# Mutations in a minibinder against a putative pterin-4-alpha-carbinolamine dehydratase

The starting design was a 75-residue minibinder that lay across a helix and a strand of its target, a putative bacterial pterin-4-alpha-carbinolamine dehydratase.

Target sequence: MTARLAEKTCTPCRGGIPPLTREEAEALLAQAPEWGLMDDAHRIERTFRFRNFVESLAFVQKVGELAESEGHHPDISFGWGYATVSLRTKKIKGLHENDFIMAAKIDPLAPARTGS

Starting design: SEENEAEIDKFHFTIRFPWADAEADADDEEAASAAGRRRQMRKLWAIFREIKRRVRDVYRKYGGPPSELAYLESQ

Modelled complex:
């Protein structure tokens, strides 16, 4: 079970299971290391930086399209020069592997050379 | 430096996606249907259109960057 997260597809979360433990979440976070572990390991979040508003908006639109295709959606706050993407699985009130699959797929949507 | 950082804070937007419409979850067959997916995409598209309209209006009033205004005008 060492497959890269970016190569997986989100699966339906039926609920009724505990969220990932902090240890399990930290293991997955190794594949998305720029994301921060928040809310006592119940949420992950990353702020992306851009040069202006149009670049932020274009990124957020790409994330929205990815979320629709995967059936798993983040919360997004954004404005001129930034976008903050927050992931958790509401049905289990915490983190699921899907949150990390999304994080790994969101990362390459940002410009790799402009830094963050 | 310019006072653009204070004005930039005025362009703060938050998007919270409908969980039921977009979740690949067997509990809501309508949300997972083709009709449900089209409804969710329409909601998302409407959100982005409104954001673009609001920013365009501010840029027209206060003289926003020319290349960004041209982009927003084309939307």
């Amino acid at each position: 079970m060492t497959a890269r997260l970016a190569e997986k597809t989100c699966t339906p979360c039926r609920g009724g299971i505990p969220p990932l433990t902090r240890e399990e979440a930290e293991a997955l976070l190794a594949q998305a290391p720029e994301w921060g572990l928040m809310d006592d390991a119940h949420r992950i979040e990353r702020t992306f930086r851009f040069r202006n508003f149009v670049e932020s908006l274009a990124f957020v639109q790409k994330v929205g399209e990815l979320a629709e295709s995967e059936g798993h959606h983040p919360d997004i706050s954004f404005g001129w020069g930034y976008a903050t993407v927050s992931l958790r699985t509401k049905k289990i009130k915490g983190l699921h592997e899907n949150d990390f699959i999304m994080a790994a797929k969101i990362d390459p949507l940002a410009p790799a050379r402009t830094g963050s | 430096s310019e006072e653009n950082e204070a004005e930039i804070d005025k362009f703060h937007f938050t998007i919270r996606f409908p969980w039921a419409d977009a979740e690949a979850d067997a509990d809501d067959e309508e949300a997972a249907s083709a009709a449900g997916r089209r409804r969710q995409m329409r909601k998302l598209w409407a959100i982005f259109r409104e954001i673009k309209r609001r920013v365009r209006d501010v840029y027209r009033k206060y003289g926003g960057p020319p290349s960004e205004l041209a982009y927003l005008e084309s939307q």

Binder F13 and I15 paired their backbones with target F78 and I76. Alongside, binder helix 3 ran from target E68 past G64 and L57 to F53, while helix 4 covered target N52 and V54.

All structures and outcomes here reflect computational prediction, not laboratory measurement. Each design was built from and compared with the reference, the best design up to that point.

## W45->R/Y71->F

W45->R/Y71->F was expected to leave affinity about the same. Neither side chain at binder position 45 held a steady target contact. Binder F71 rested on target V54 as the tyrosine had, suggesting that the hydroxyl was dispensable.

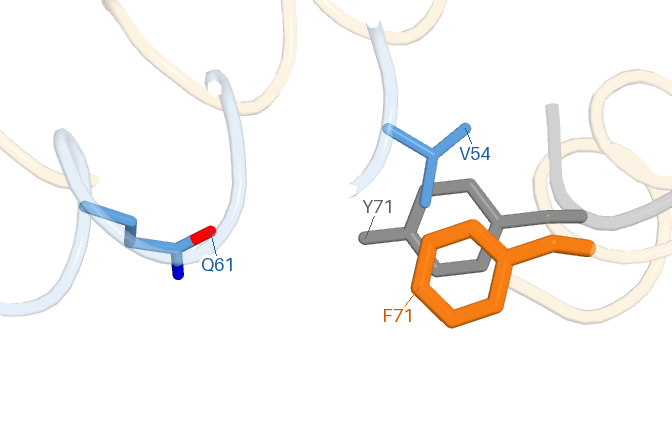
Y71->F near target V54 and Q61, with the old side chain gray, the new one orange and target residues blue. Here and below, any dashes link polar atoms that lie close in one sampled model; the discussion ignores those that don't recur across predictions.

## W19->Q

Predicted affinity hardly moved with W19->Q. The helix 2 tryptophan had only grazed target H73, and glutamine similarly brushed H72 and H73. Binder A22 gained a contact with target K91, to no evident benefit.

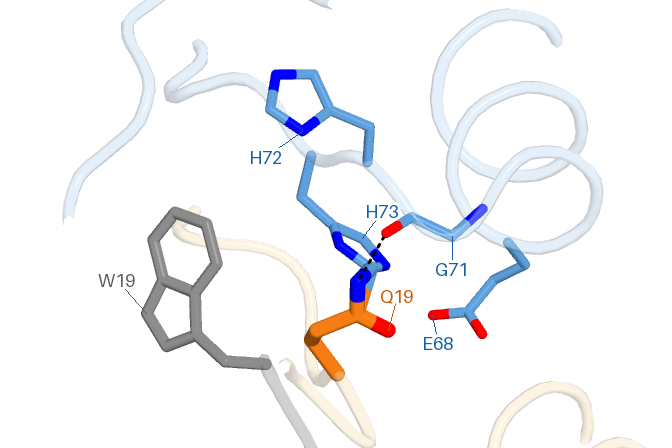
W19->Q near target E68, G71, H72 and H73, with the old binder overlaid on the new pose.

## F13->V

F13->V was neutral for expected affinity. Valine still touched target F53 but lost the packing and backbone hydrogen bond with F78, and binder I51 left both rings. New contacts from binder L44 and W45 to target E65 may have compensated.

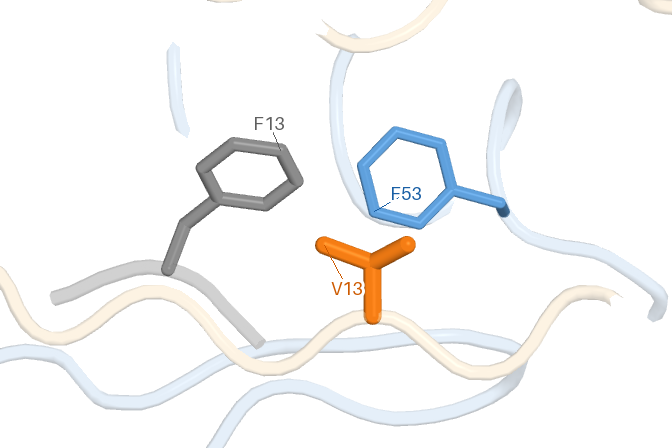
F13->V beside target F53, with the old binder overlaid on the new pose.

## H12->V

No real change in affinity was expected from H12->V. The binder strand lost hydrogen bonds from H12 to target Y82 and from T14 to target S77, so neither seemed essential.

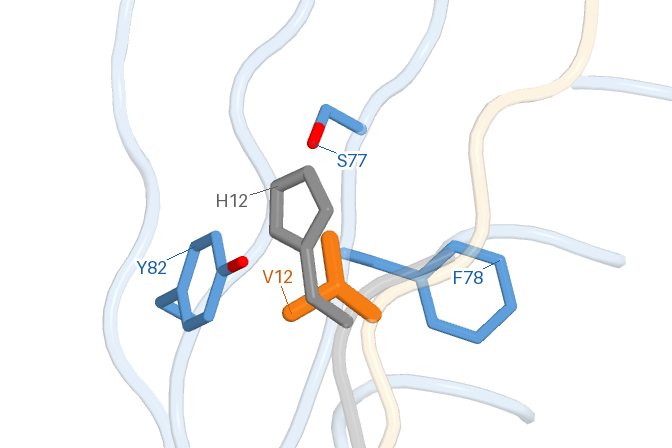
H12->V near target S77, F78 and Y82.

## I51->L/Y59->P

I51->L/Y59->P was expected to reduce affinity. Binder I51 had sat against target F53 and F78, with Y59 at the interface's fringe. The mutant could not be placed reliably. Proline may have disrupted helix 3, but neither mutation was tested alone.

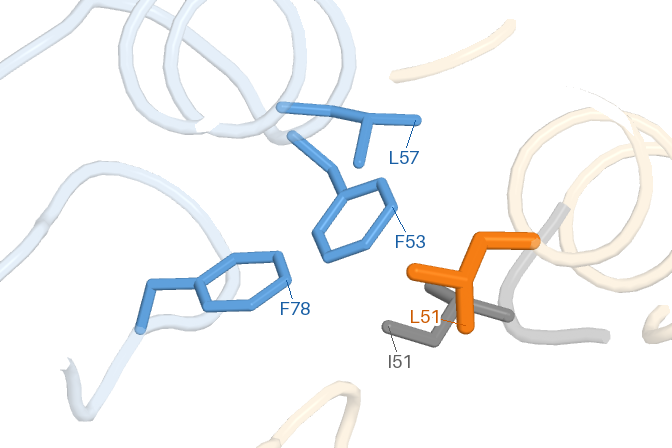
I51->L with target F53, L57 and F78.

## W19->D/M41->H

With W19->D/M41->H, modelled affinity stayed level. Binder position 19 remained peripheral, skimming target K90 instead of H73. Binder position 41 traded packing against target E68 for a backbone hydrogen bond to it, while binder L44 gained packing there.

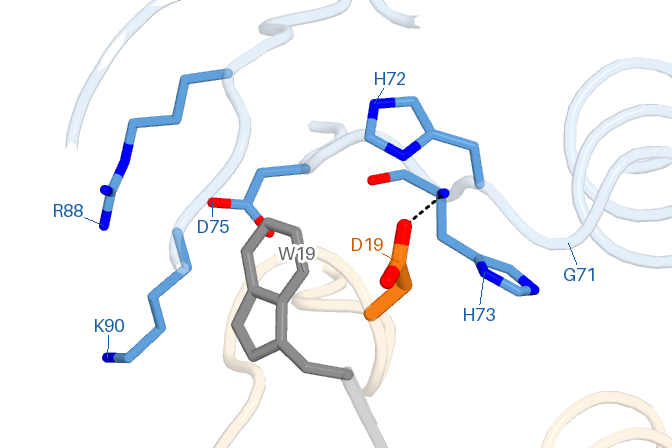
W19->D with target G71, H72, H73, D75, R88 and K90.

## F48->Y/Y59->R

F48->Y/Y59->R was expected to reduce affinity sharply, leaving the starting design as the reference. Binder F48 had nestled among target L57, V60 and Q61, where an added hydroxyl might be costly to bury. With no dependable pose and a simultaneous change at binder position 59, the cause remained uncertain.

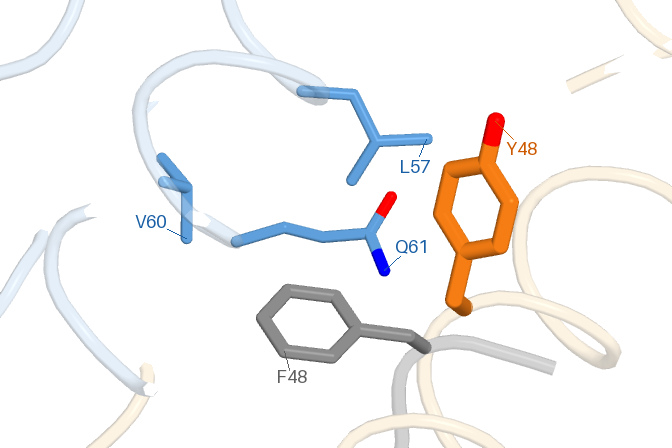
F48->Y with target L57, V60 and Q61.

## Q40->R/L44->V

Q40->R/L44->V was expected to enhance affinity greatly, and this design became the reference. In helix 3, binder Q40 had scarcely reached target E68, whereas arginine lay against it and formed a salt bridge. Binder V44 kept leucine's contact with target G64 and added E68.

A long, positive side chain suits an exposed glutamate, and compact valine may have let the helices sit closer over the glycine. This design did not separate their contributions.

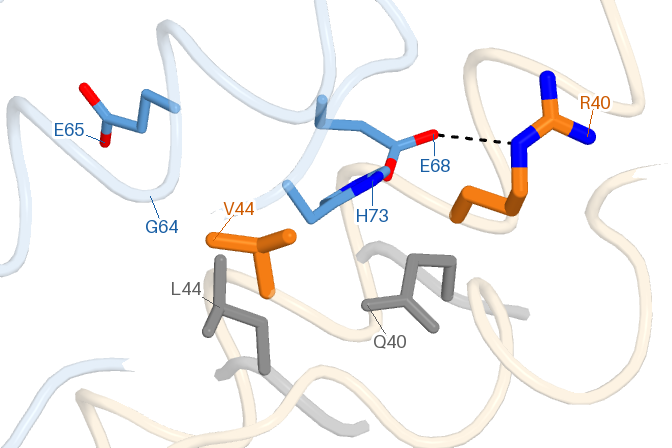
Q40->R/L44->V near target G64, E65, E68 and H73.

## A20->D/M41->R

Reduced affinity was predicted for A20->D/M41->R. Binder D20 added hydrogen bonds to target H73, which alanine had simply leaned on. However, binder R41 gave up methionine's packing against target E65 and E68, and binder F17 and V44 came off target G64. Those losses apparently outweighed the new bonds.

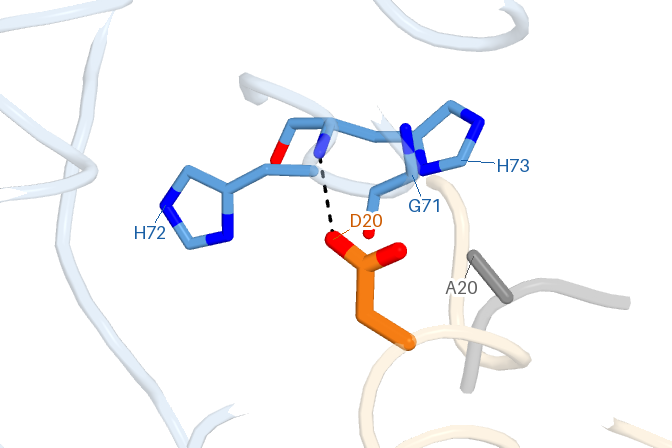
A20->D near target G71, H72 and H73.

## V55->A

V55->A was expected to enhance affinity and was carried forward. Alanine in helix 3 met target F53 as valine had, while binder H12 lost its contacts with target Y82. A smaller side chain may have fitted the ring more comfortably, but the contacts did not explain the gain.

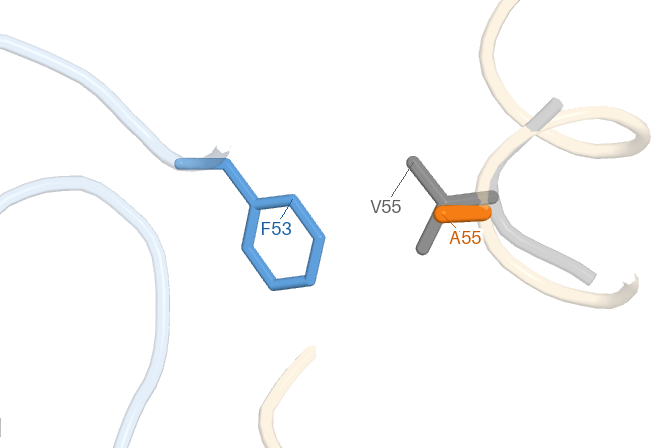
V55->A beside target F53.

## F13->M/I51->Y

F13->M/I51->Y brought a large reduction in expected affinity. Binder M13 preserved phenylalanine's contacts, but Y51 only brushed target L57 and F78, losing isoleucine's packing on F78. The salt bridge from binder R16 to target D75 also disappeared. Tyrosine was plausibly too bulky, although its effect was not isolated.

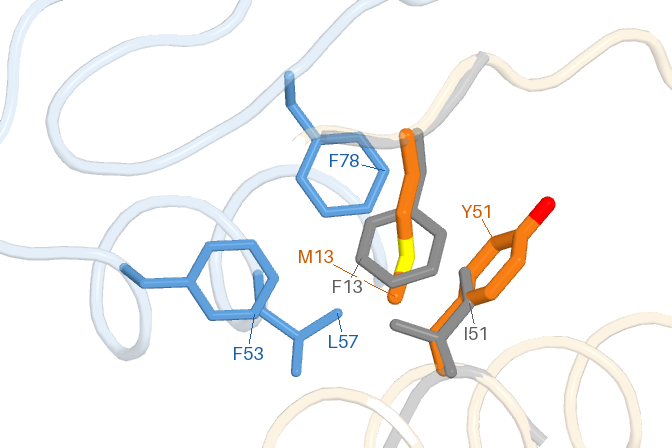
F13->M/I51->Y near target F53, L57 and F78.

## D9->K/F11->L

Enhanced affinity was expected from D9->K/F11->L, and both mutations entered the reference. In helix 1, binder K9 settled against target W80, which aspartate had hardly reached. Lysine's long aliphatic stem probably suited the indole better. In the following binder loop, L11 retained phenylalanine's contact with target F53. Either mutation could have supplied the gain.

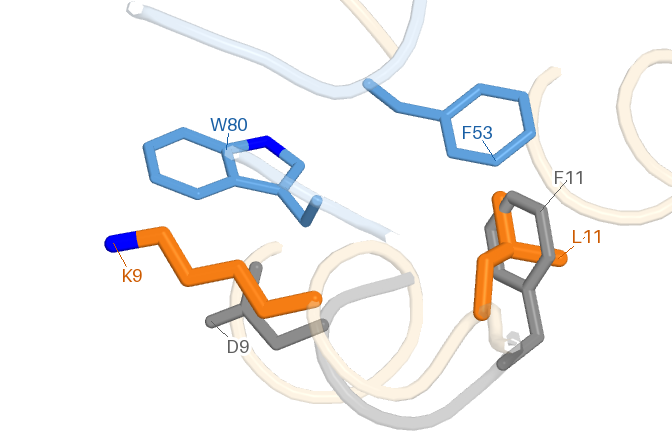
D9->K/F11->L near target F53 and W80.

## E68->I

E68->I, in the binder's helix 4, was expected to reduce affinity. Isoleucine kept the contacts with target N52 and V54 and added W80, but binder L72 left target V54 and binder H12 lost its hydrogen bond to target Y82. The extra hydrophobic contact may have come at the price of a poorer fit nearby.

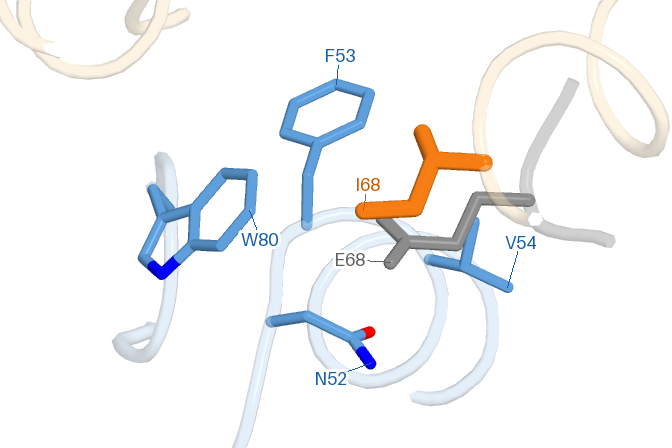
Binder E68->I near target N52, F53, V54 and W80.

## V44->G

After V44->G, predicted affinity fell steeply. Binder V44 had covered target G64 and E68, whereas glycine made no lasting contact, and binder F17 also left G64. Removing the side chain probably opened a gap and may have loosened helix 3.

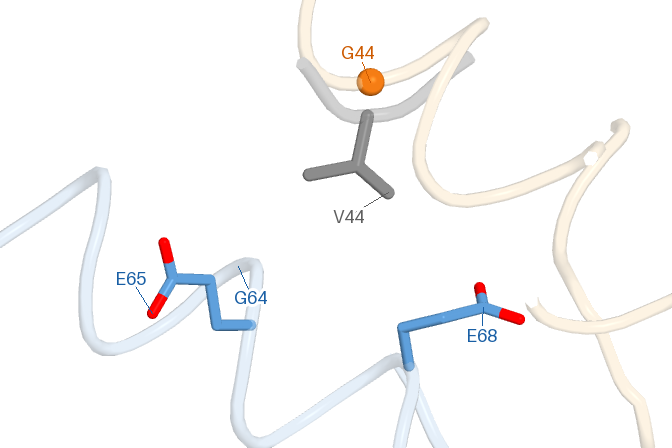
V44->G opposite target G64, E65 and E68.

## L11->F/R40->V

L11->F/R40->V was expected to reduce affinity greatly. Binder position 11 touched target F53 either way, but V40 lost arginine's packing and salt bridge with target E68. That loss was a likely cause, though restoring binder F11 could also have contributed.

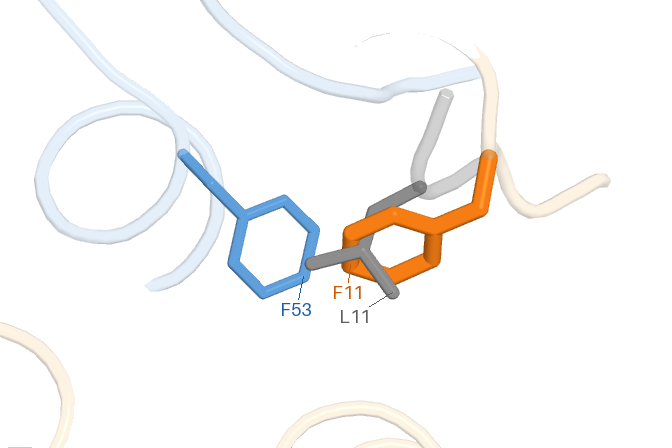
L11->F beside target F53.

## M41->R

On its own, M41->R reduced expected affinity. Arginine again failed to replace methionine's packing against target E65 and E68, while binder W45 lost target E65 and binder V44 lost target G64. Even beside two glutamates, fit seemed to matter more than charge here.

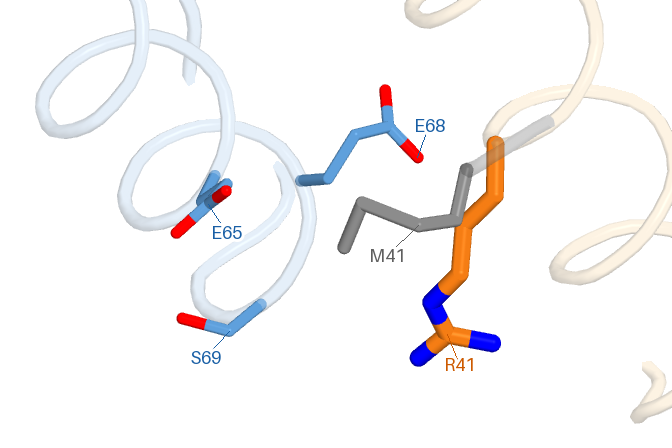
M41->R near target E65, E68 and S69.

## D9->K/F11->L/Q40->R/L44->V/V55->A

The best design overall carried D9->K/F11->L/Q40->R/L44->V/V55->A. Its interface was modelled confidently, and its expected affinity was far above that of the start.

Final sequence: SEENEAEIKKLHFTIRFPWADAEADADDEEAASAAGRRRRMRKVWAIFREIKRRARDVYRKYGGPPSELAYLESQ

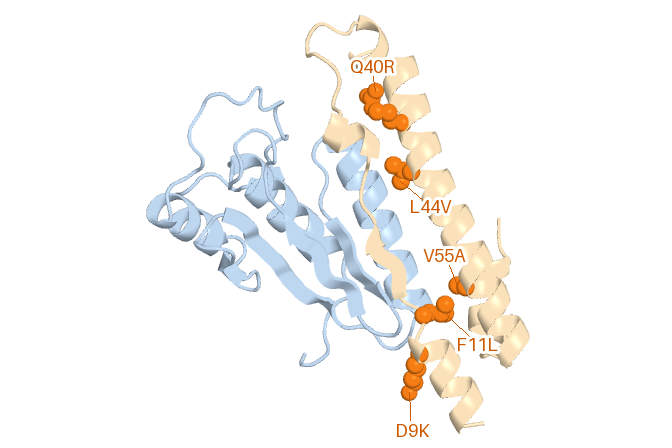
The final complex, with the target pale blue, the binder pale orange and side chains that differ from the start as orange spheres.

## What this target wants from a binder

The predictions favored a binder strand paired with target I76 and F78, beside a closely fitted helix 3. On that helix, they preferred arginine at 40 for target E68 together with compact valine at 44 over target G64. The best design also kept methionine at 41, phenylalanine at 48 against target L57, V60 and Q61, and isoleucine at 51 on target F78.

Around target F53 and W80, the predictions favored small alanine at binder position 55 and the pair of long lysine at 9 and aliphatic leucine at 11. Binder positions 12, 13, 19, 45 and 71 tolerated changes in the starting design.

The predictions argued against binder glycine at 44, arginine at 41 and isoleucine at 68. Valine at 40, tyrosine at 48 or 51 and proline at 59 were also suspect, although each was seen only alongside another mutation.